The target is the ubiquitin-like-conjugating enzyme ATG10 from Elateroidea.

Target sequence: MDSTNVSISWDSFLKAINDMKMLSDSINDDWLLNEHSAGVYLSKKLVKSVSARLFALEECDNDGGDNDVLITYEYHVVYNASYGCPVLCFNAWKTDGSLLTIEECWKQFNFANADYKYNTLTQMEHPLLMRPFITLHPCKTSELIGTLMKSNNLVVSWLSAVGPVVGLDVSSCYASLTL

Starting binder sequence: MSLMKESLLNFIKFLRILAEKIMKKKPTEELKELLKEIDEIEKEVKNDEDEALDYIFYFWFILFLLFSIYKEQQ

Computed backbone of the complex, before any changes:
């Protein structure tokens, strides 16, 4: 018997995100199911208050970051057919509409070790929208999915495990979908 | 509280709820010990000023154990 890489079918992904959306509606968790000609994906917007110091590339003065700014994050859970796995990607922007750079995101999520920041977040083209998104590096996704194959909702299980890395909280209400 | 710390604490809550649901269906000493471990880790995260990715990998291992226990009961 040949060894095979673990992957998720489109049908399994679609069922998983539909179940997540149904629960999201019942608990008002603001996940949106988006239909696109090439597929379907989940999205969620969050607004967070972060320190203004995170937007300086050079050493800042000593005023201690007494100003907070609001950053809007839009997270997407999308199927990558080439790898047969879900992908977590996002963009973030300031109130003036400008996008955060990947460097600003590395600072925000406290990737102090250079090796981790380059191996954790990368800029990739969104599989459906064909625009650049900051993407959680997929190198461990297949391995993680393999350890979670016993879950009844692989998307929820995977997302709960990887979302914290980029500030995306998965409500404990979703845990029931995985049993 | 930083974004990473908030997210770690939320993940701990997710793990606790999952463990409790499995325990309610079939209580075992293994699950009781795992719940105690989850409680101890929560205290460490709350008291730790560092936001180390090492907690994430440990939580992934706990998630794996929970699903392994659950499927053995099926």
């Amino acid at each position: 018997m040949d060894s095979t890489n673990v992957s998720i079918s489109w049908d399994s992904f679609l069922k998983a995100i539909n179940d997540m959306k149904m629960l999201s509606d019942s608990i008002n968790d603001d996940w949106l199911l988006n239909e696109h000609s090439a597929g379907v994906y989940l999205s969620k917007k969050l607004v967070k208050s972060v320190s203004a110091r995170l937007f300086a590339l050079e050493e800042c003065d000593n005023d201690g970051g007494d100003n907070d700014v609001l950053i809007t994050y839009e997270y997407h859970v999308v199927y990558n057919a080439s790898y047969g796995c879900p992908v977590l990607c996002f963009n973030a922007w300031k109130t003036d509409g400008s996008l955060l750079t990947i460097e600003e995101c590395w600072k925000q999520f406290n990737f102090a070790n250079a090796d981790y920041k380059y191996n954790t977040l990368t800029q990739m083209e969104h599989p459906l929208l064909m625009r650049p998104f900051i993407t959680l590096h997929p190198c461990k996704t297949s391995e993680l999915i393999g350890t979670l194959m016993k879950s009844n909702n692989l998307v929820v299980s995977w997302l709960s495990a990887v979302g914290p890395v980029v500030g995306l909280d998965v409500s404990s209400c979703y845990a029931s979908l995985t049993l | 509280m930083s974004l990473m710390k908030e997210s770690l604490l939320n993940f701990i809550k997710f793990l606790r709820i999952l463990a409790e649901k499995i325990m309610k269906k079939k209580p075992t000493e293994e699950l009781k010990e795992l719940l105690k471990e989850i409680d101890e880790i929560e205290k460490e995260v709350k008291n730790d000023e560092d936001e180390a990715l090492d907690y994430i990998f440990y939580f992934w291992f706990i998630l794996f154990l929970l699903f392994s226990i659950y499927k053995e009961q099926q």

All structures and binding outcomes here are computed predictions, and none was measured in an experiment.

## Candidate 1: F11→H

Binder F11, in helix 1, rests against target S160, A161 and P164. In what direction, if any, would F11→H move predicted binding?

Sharply downward. The model finds no reliable bound arrangement, so there are no new contacts to interpret. This small, largely nonpolar patch probably suits a phenyl ring better than polar histidine. The starting design remains the incumbent, the best so far.

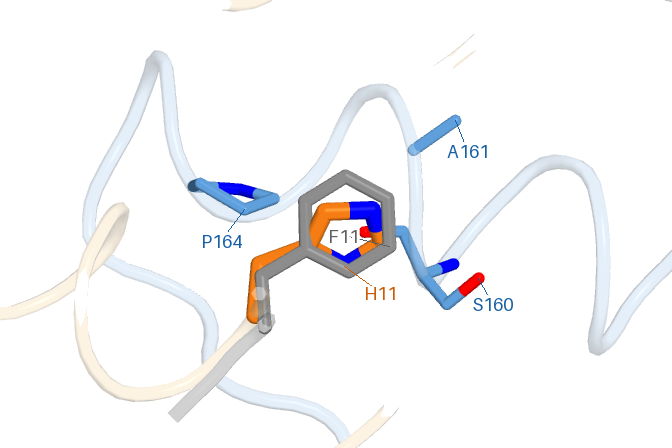
F11→H beside target S160, A161 and P164, with the old side chain gray, the new one orange and target residues blue. Only one of the repeated predictions is pictured each time, with dashes for its possible hydrogen bonds; a bond that most other predictions lack is treated as absent in the text.

## Candidate 2: L18→I

Binder L18, in helix 1, touches target A175 and L179. If the binder carried L18→I, would its predicted binding get stronger?

No, it would weaken, so leucine stays. Isoleucine keeps target A175 but loses L179. Nearby, binder I17 gains target A175, while binder F14 loses target S172. The residues are equally hydrophobic, so shape is the likely cause: isoleucine branches closer to the backbone and seems unable to span the same surface.

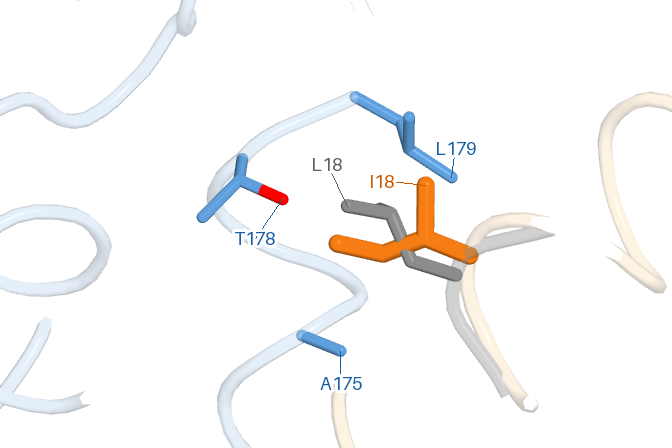
L18→I with target A175, T178 and L179.

## Candidate 3: F64→A

Binder F64, in helix 3, lies against target T147. How would you characterise the effect of F64→A?

Favourable: predicted binding improves, and this candidate becomes the incumbent. Alanine still touches target T147, although binder L3 loses target F109. The contacts do not explain the gain. Possibly the ring is unnecessary bulk here, and alanine, which favours helices, does the same job more comfortably.

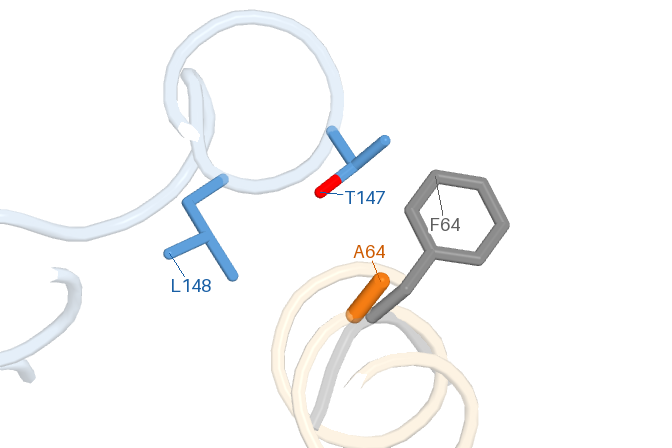
F64→A with target T147 and L148.

## Candidate 4: F67→Y

Binder F67, in helix 3, sits among target L148, K150, S151, S157 and T178. Is F67→Y an upgrade?

Yes, a predicted upgrade, and it is carried forward. Tyrosine keeps those contacts, reaches target L179 and hydrogen-bonds to S157 and T178. Binder S7 also picks up target G167. A ring tipped with a hydroxyl plausibly suits this mix of nonpolar and polar neighbours, though new hydrogen bonds need not bring much net benefit.

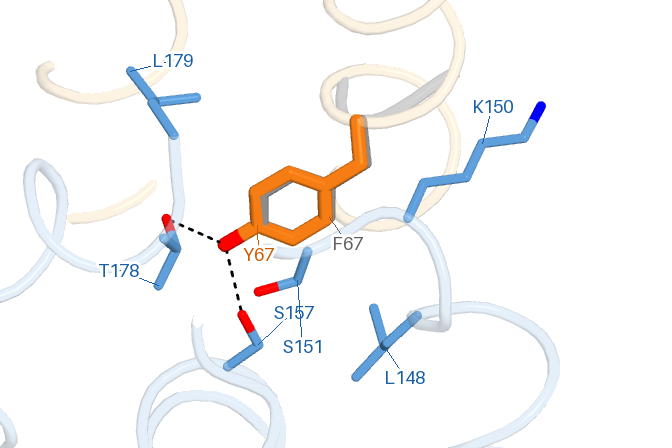
F67→Y with target L148, K150, S151, S157, T178 and L179.

## Candidate 5: E6→M

Binder E6, in helix 1, only grazes target D169. Which way, if at all, would E6→M shift predicted binding?

Downward, and the incumbent stands. Methionine likewise makes little contact with target D169. Binder S68 gains a hydrogen bond to target K150, but binder M4 loses target F111 and binder F14 loses target V170. The cause is unclear, though a hydrophobic side chain probably has little to offer at such a peripheral position.

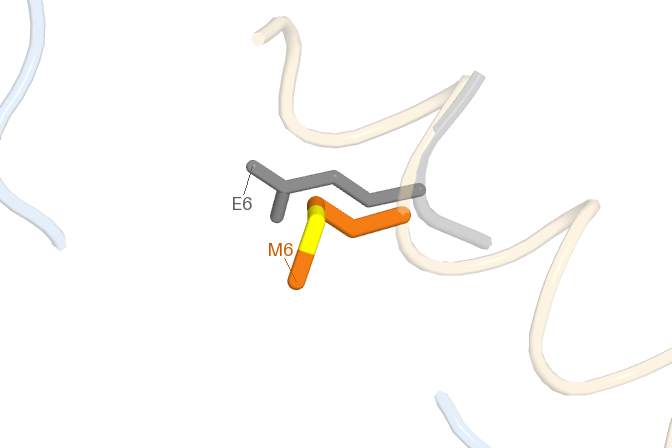
E6→M, with no target residue near enough to be drawn.

## Candidate 6: L63→Q

Binder L63, in helix 3, leans on target L148. Would the binder be expected to bind more strongly with L63→Q?

Yes, predicted binding strengthens, and Q63 joins the incumbent. Glutamine retains target L148, adds S157, and hydrogen-bonds to S160 and the backbone of S157. Its carbon stem apparently preserves leucine's packing while its amide satisfies polar groups that leucine cannot.

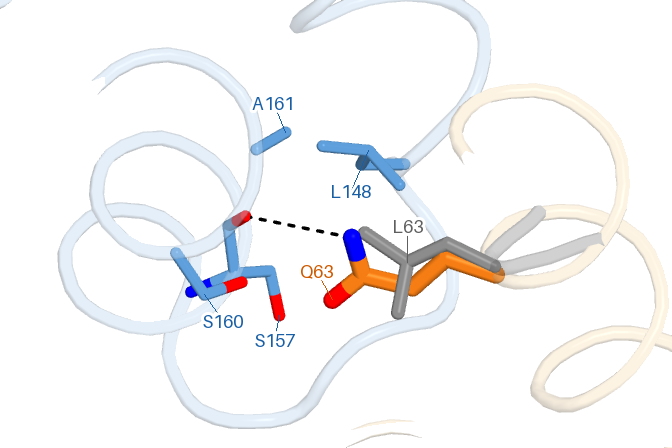
L63→Q with target L148, S157, S160 and A161.

## Candidate 7: F11→D

Binder F11 still covers target S160, A161 and P164. What is the effect of F11→D?

Strongly unfavourable: predicted binding suffers badly, and phenylalanine stays. Aspartate only brushes target S160 and P164. Binder W60 loses both its packing and its hydrogen bond with target A161, and binder Q63 loses target L148. As with histidine, the patch seems to need a hydrophobic cover, and F11 may also help seat helix 3.

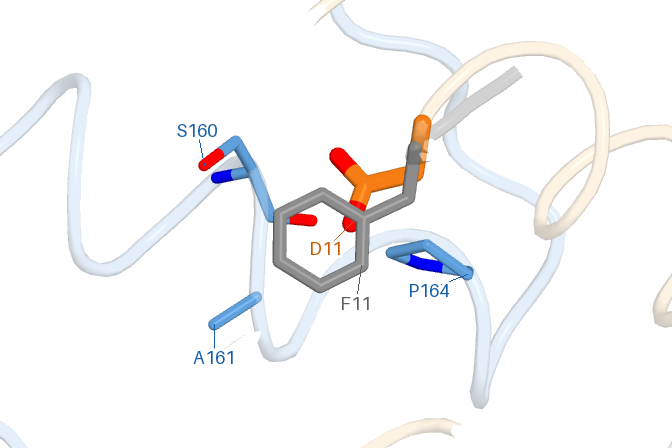
F11→D with target S160, A161 and P164.

## Candidate 8: I22→F

Binder I22, in helix 1, meets L179, the last residue of the target chain. Does I22→F count as an upgrade?

No, it is a large predicted downgrade and is dropped. Phenylalanine touches the same target L179 and nothing new. Binder N10 trades its hydrogen bond to the backbone of target V170 for one to D169. These small changes hardly explain so big a loss, although the bulkier ring may disturb how the helix sits.

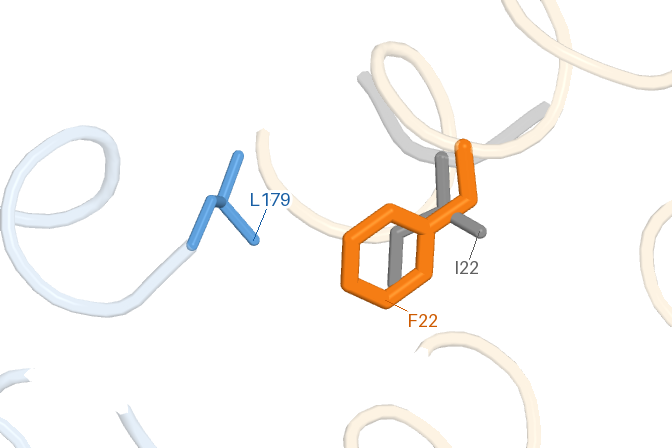
I22→F with target L179.

## Candidate 9: Y67→Q

Binder Y67 contacts target L148, K150, S151, S157, T178 and L179, with hydrogen bonds to S157 and T178. In what direction, if any, would Y67→Q move predicted binding?

Steeply downward, so the incumbent keeps tyrosine. Glutamine holds on only to target S151 and the hydrogen bond to T178. Hydrogen bonding alone seems a poor replacement for the broad packing of an aromatic ring.

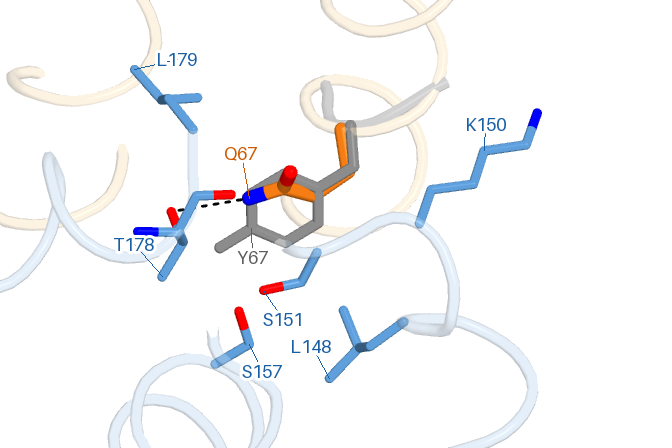
Y67→Q with target L148, K150, S151, S157, T178 and L179.

## Candidate 10: S7→K

Binder S7, in helix 1, nestles against target P164 and G167 and hydrogen-bonds to D169. If the binder carried S7→K, would its predicted binding get stronger?

No, it would weaken instead, and serine stays. Lysine keeps target P164 and G167 and forms a salt bridge with D169, but also approaches the positively charged K48. Binder L3 loses target V50, and binder N10 again switches its hydrogen bond from target V170 to D169. Repulsion and extra length probably outweigh the salt bridge.

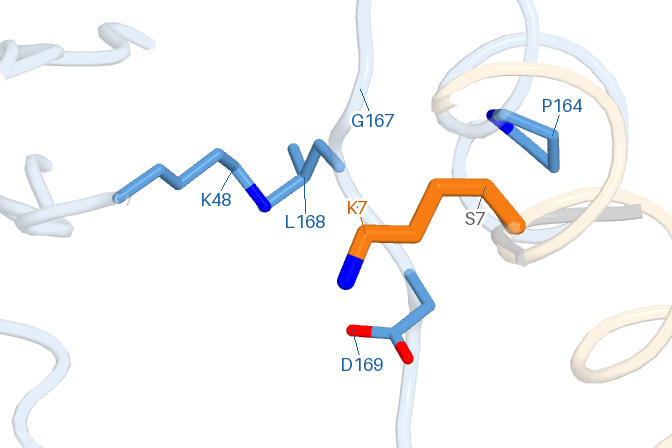
S7→K with target K48, P164, G167, L168 and D169.

## Candidate 11: F14→I

Binder F14, in helix 1, is surrounded by target V156, S160, V170, S172, Y174 and A175. How would you characterise the effect of F14→I?

Very unfavourable: predicted binding falls far below the incumbent's, and the substitution is discarded. Isoleucine reaches only target V170 and S172. Binder L8 gains target P164, but binder Q63 loses its packing against target S157 and its hydrogen bond to S160. The shorter side chain probably leaves this pocket underfilled.

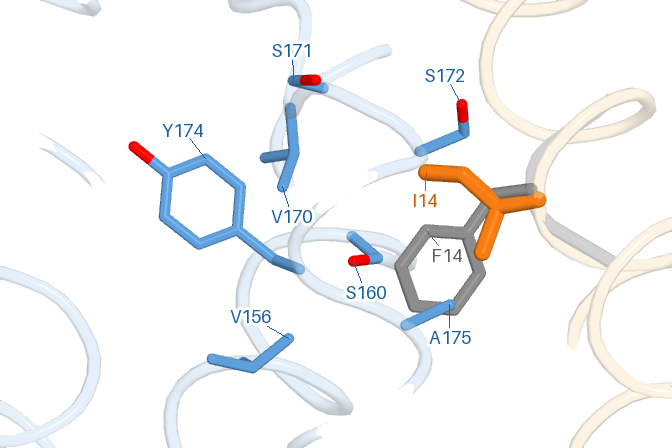
F14→I with target V156, S160, V170, S171, S172, Y174 and A175.

## Candidate 12: F14→L

Binder F14 occupies that same pocket, stretching from target V156 to Y174 and A175. Is F14→L an upgrade?

No, it is a severe predicted downgrade, and phenylalanine remains. Leucine touches only target S172 and A175. Binder Q63 loses its hydrogen bond to target S160, and binder N10 swaps target V170 for D169 as its hydrogen-bond partner. Since both aliphatic replacements fare badly, the pocket appears to need the ring's size and flat shape as well as its hydrophobicity.

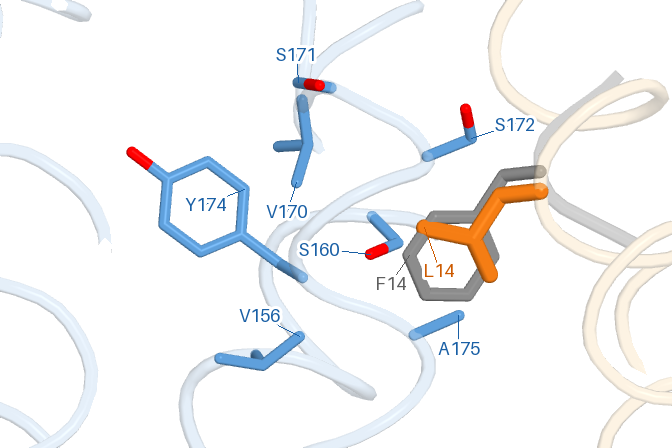
F14→L with target V156, S160, V170, S171, S172, Y174 and A175.

## Candidate 13: L3→M + A52→L

In the incumbent, binder L3 in helix 1 touches target K48 and V50, while binder A52 in helix 3 has no lasting target contact. Which way, if at all, would L3→M + A52→L move predicted binding?

Upward, and both substitutions enter the incumbent. Methionine keeps target K48 and exchanges V50 for Y73, F109 and G167. Binder L52 still makes no lasting contact, while binder I56 gains target V165. Flexible methionine may fit well among the aromatic residues, and leucine may steady the binder itself. Neither is tested alone, so the credit cannot be divided.

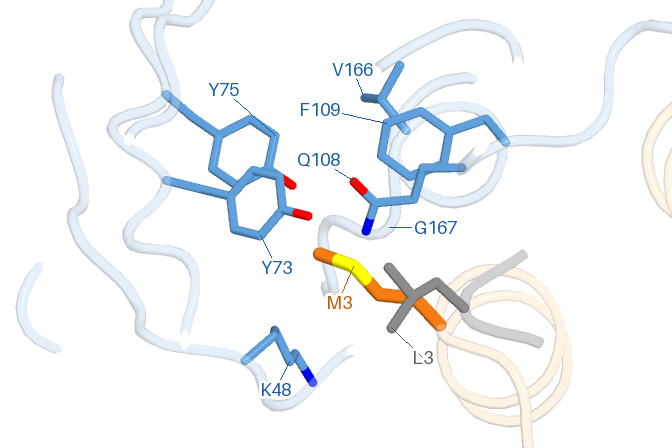
L3→M with target K48, Y73, Y75, Q108, F109, V166 and G167.

## Candidate 14: L53→Y

Binder L53, in helix 3, now lies against target A114 and V165. Would L53→Y make predicted binding stronger?

No, it would stay about the same, and the incumbent keeps leucine. Tyrosine retains target V165 and trades A114 for F111 and Y116. This loop-lined region seems to accommodate either side chain, with the new aromatic contacts perhaps just making up for what is lost.

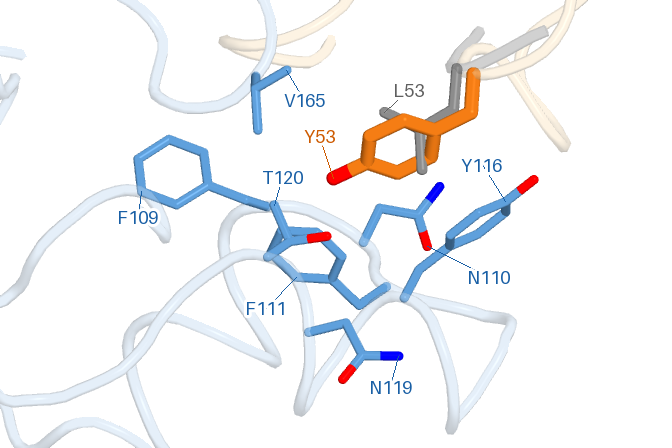
L53→Y with target F109, N110, F111, Y116, N119, T120 and V165.

## Candidate 15: Y67→F

Binder Y67 still packs between target L148 and L179 and hydrogen-bonds to S157 and T178. What is the effect of Y67→F?

Neutral: predicted binding is essentially unaltered, and tyrosine stays. Phenylalanine loses the hydrogen bonds and target L179 but keeps L148, K150, S151, S157 and T178. The ring therefore seems to do most of the work. The hydroxyl's earlier benefit may depend on the surrounding sequence, which has since changed at binder positions 3, 52 and 63.

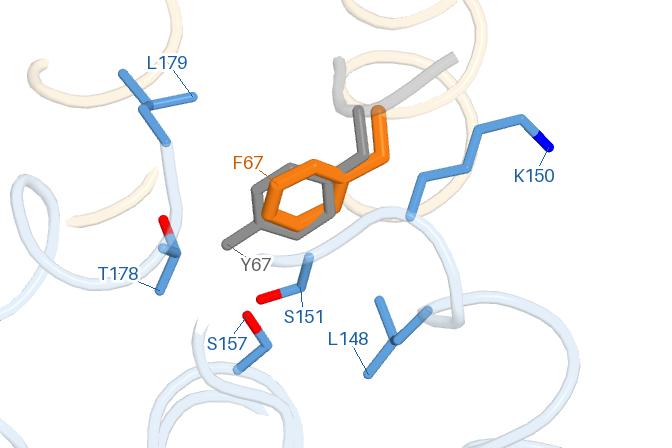
Y67→F with target L148, K150, S151, S157, T178 and L179.

## Candidate 16: Y67→G

The ring of binder Y67 fills the space bounded by target L148, K150, S151, S157, T178 and L179. Is Y67→G an upgrade?

No, a predicted downgrade, and the incumbent stands. Glycine makes only glancing contact with target K150. Binder Q63 stops packing against target S157, and binder A64 loses target T147. Removing the ring probably empties the site, and glycine may loosen the helix. The contacts do not explain why the drop is milder than with glutamine, which is tested on an earlier incumbent.

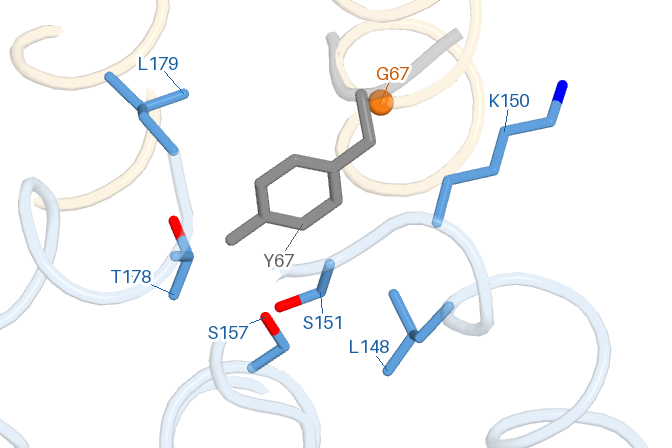
Y67→G with target L148, K150, S151, S157, T178 and L179.

## The resulting design

The best design overall is candidate 13, which carries L3→M + A52→L + L63→Q + F64→A + F67→Y. It is predicted to bind far better than the starting design, with a confidently modelled interface.

Final binder sequence: MSMMKESLLNFIKFLRILAEKIMKKKPTEELKELLKEIDEIEKEVKNDEDELLDYIFYFWFIQALLYSIYKEQQ

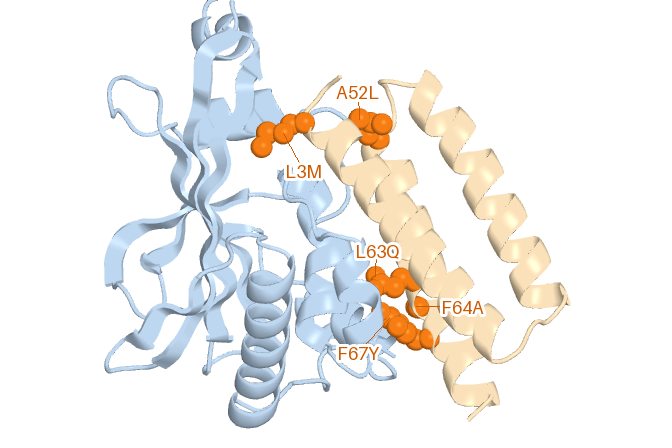
The whole final complex, with the target pale blue, the binder pale orange and the side chains that differ from the start as orange spheres.

## What this target wants

The predictions favour aromatic rings at binder positions 11, 14 and 67. Phenylalanine suits position 11, over target A161 and P164, and position 14, in the pocket by target V156 and Y174. Position 67, between target L148 and T178, takes tyrosine or, in the final background, phenylalanine.

Around these anchors, they favour glutamine at binder position 63 to hydrogen-bond with target S157 and S160, a small alanine at 64, serine at 7, and leucine at 18 and isoleucine at 22 against target L179. Methionine at 3 and leucine at 52 are supported only as a pair, while 53 accepts leucine or tyrosine. Binder W60 packs against target L144 and A161 in the final model but is never varied.

The predictions argue against polar residues at binder position 11, smaller aliphatic ones at 14 and loss of the ring at 67. They also disfavour isoleucine at 18, phenylalanine at 22, lysine at 7 near target K48, and methionine in place of binder E6, which forms a salt bridge with target K48 in the final model.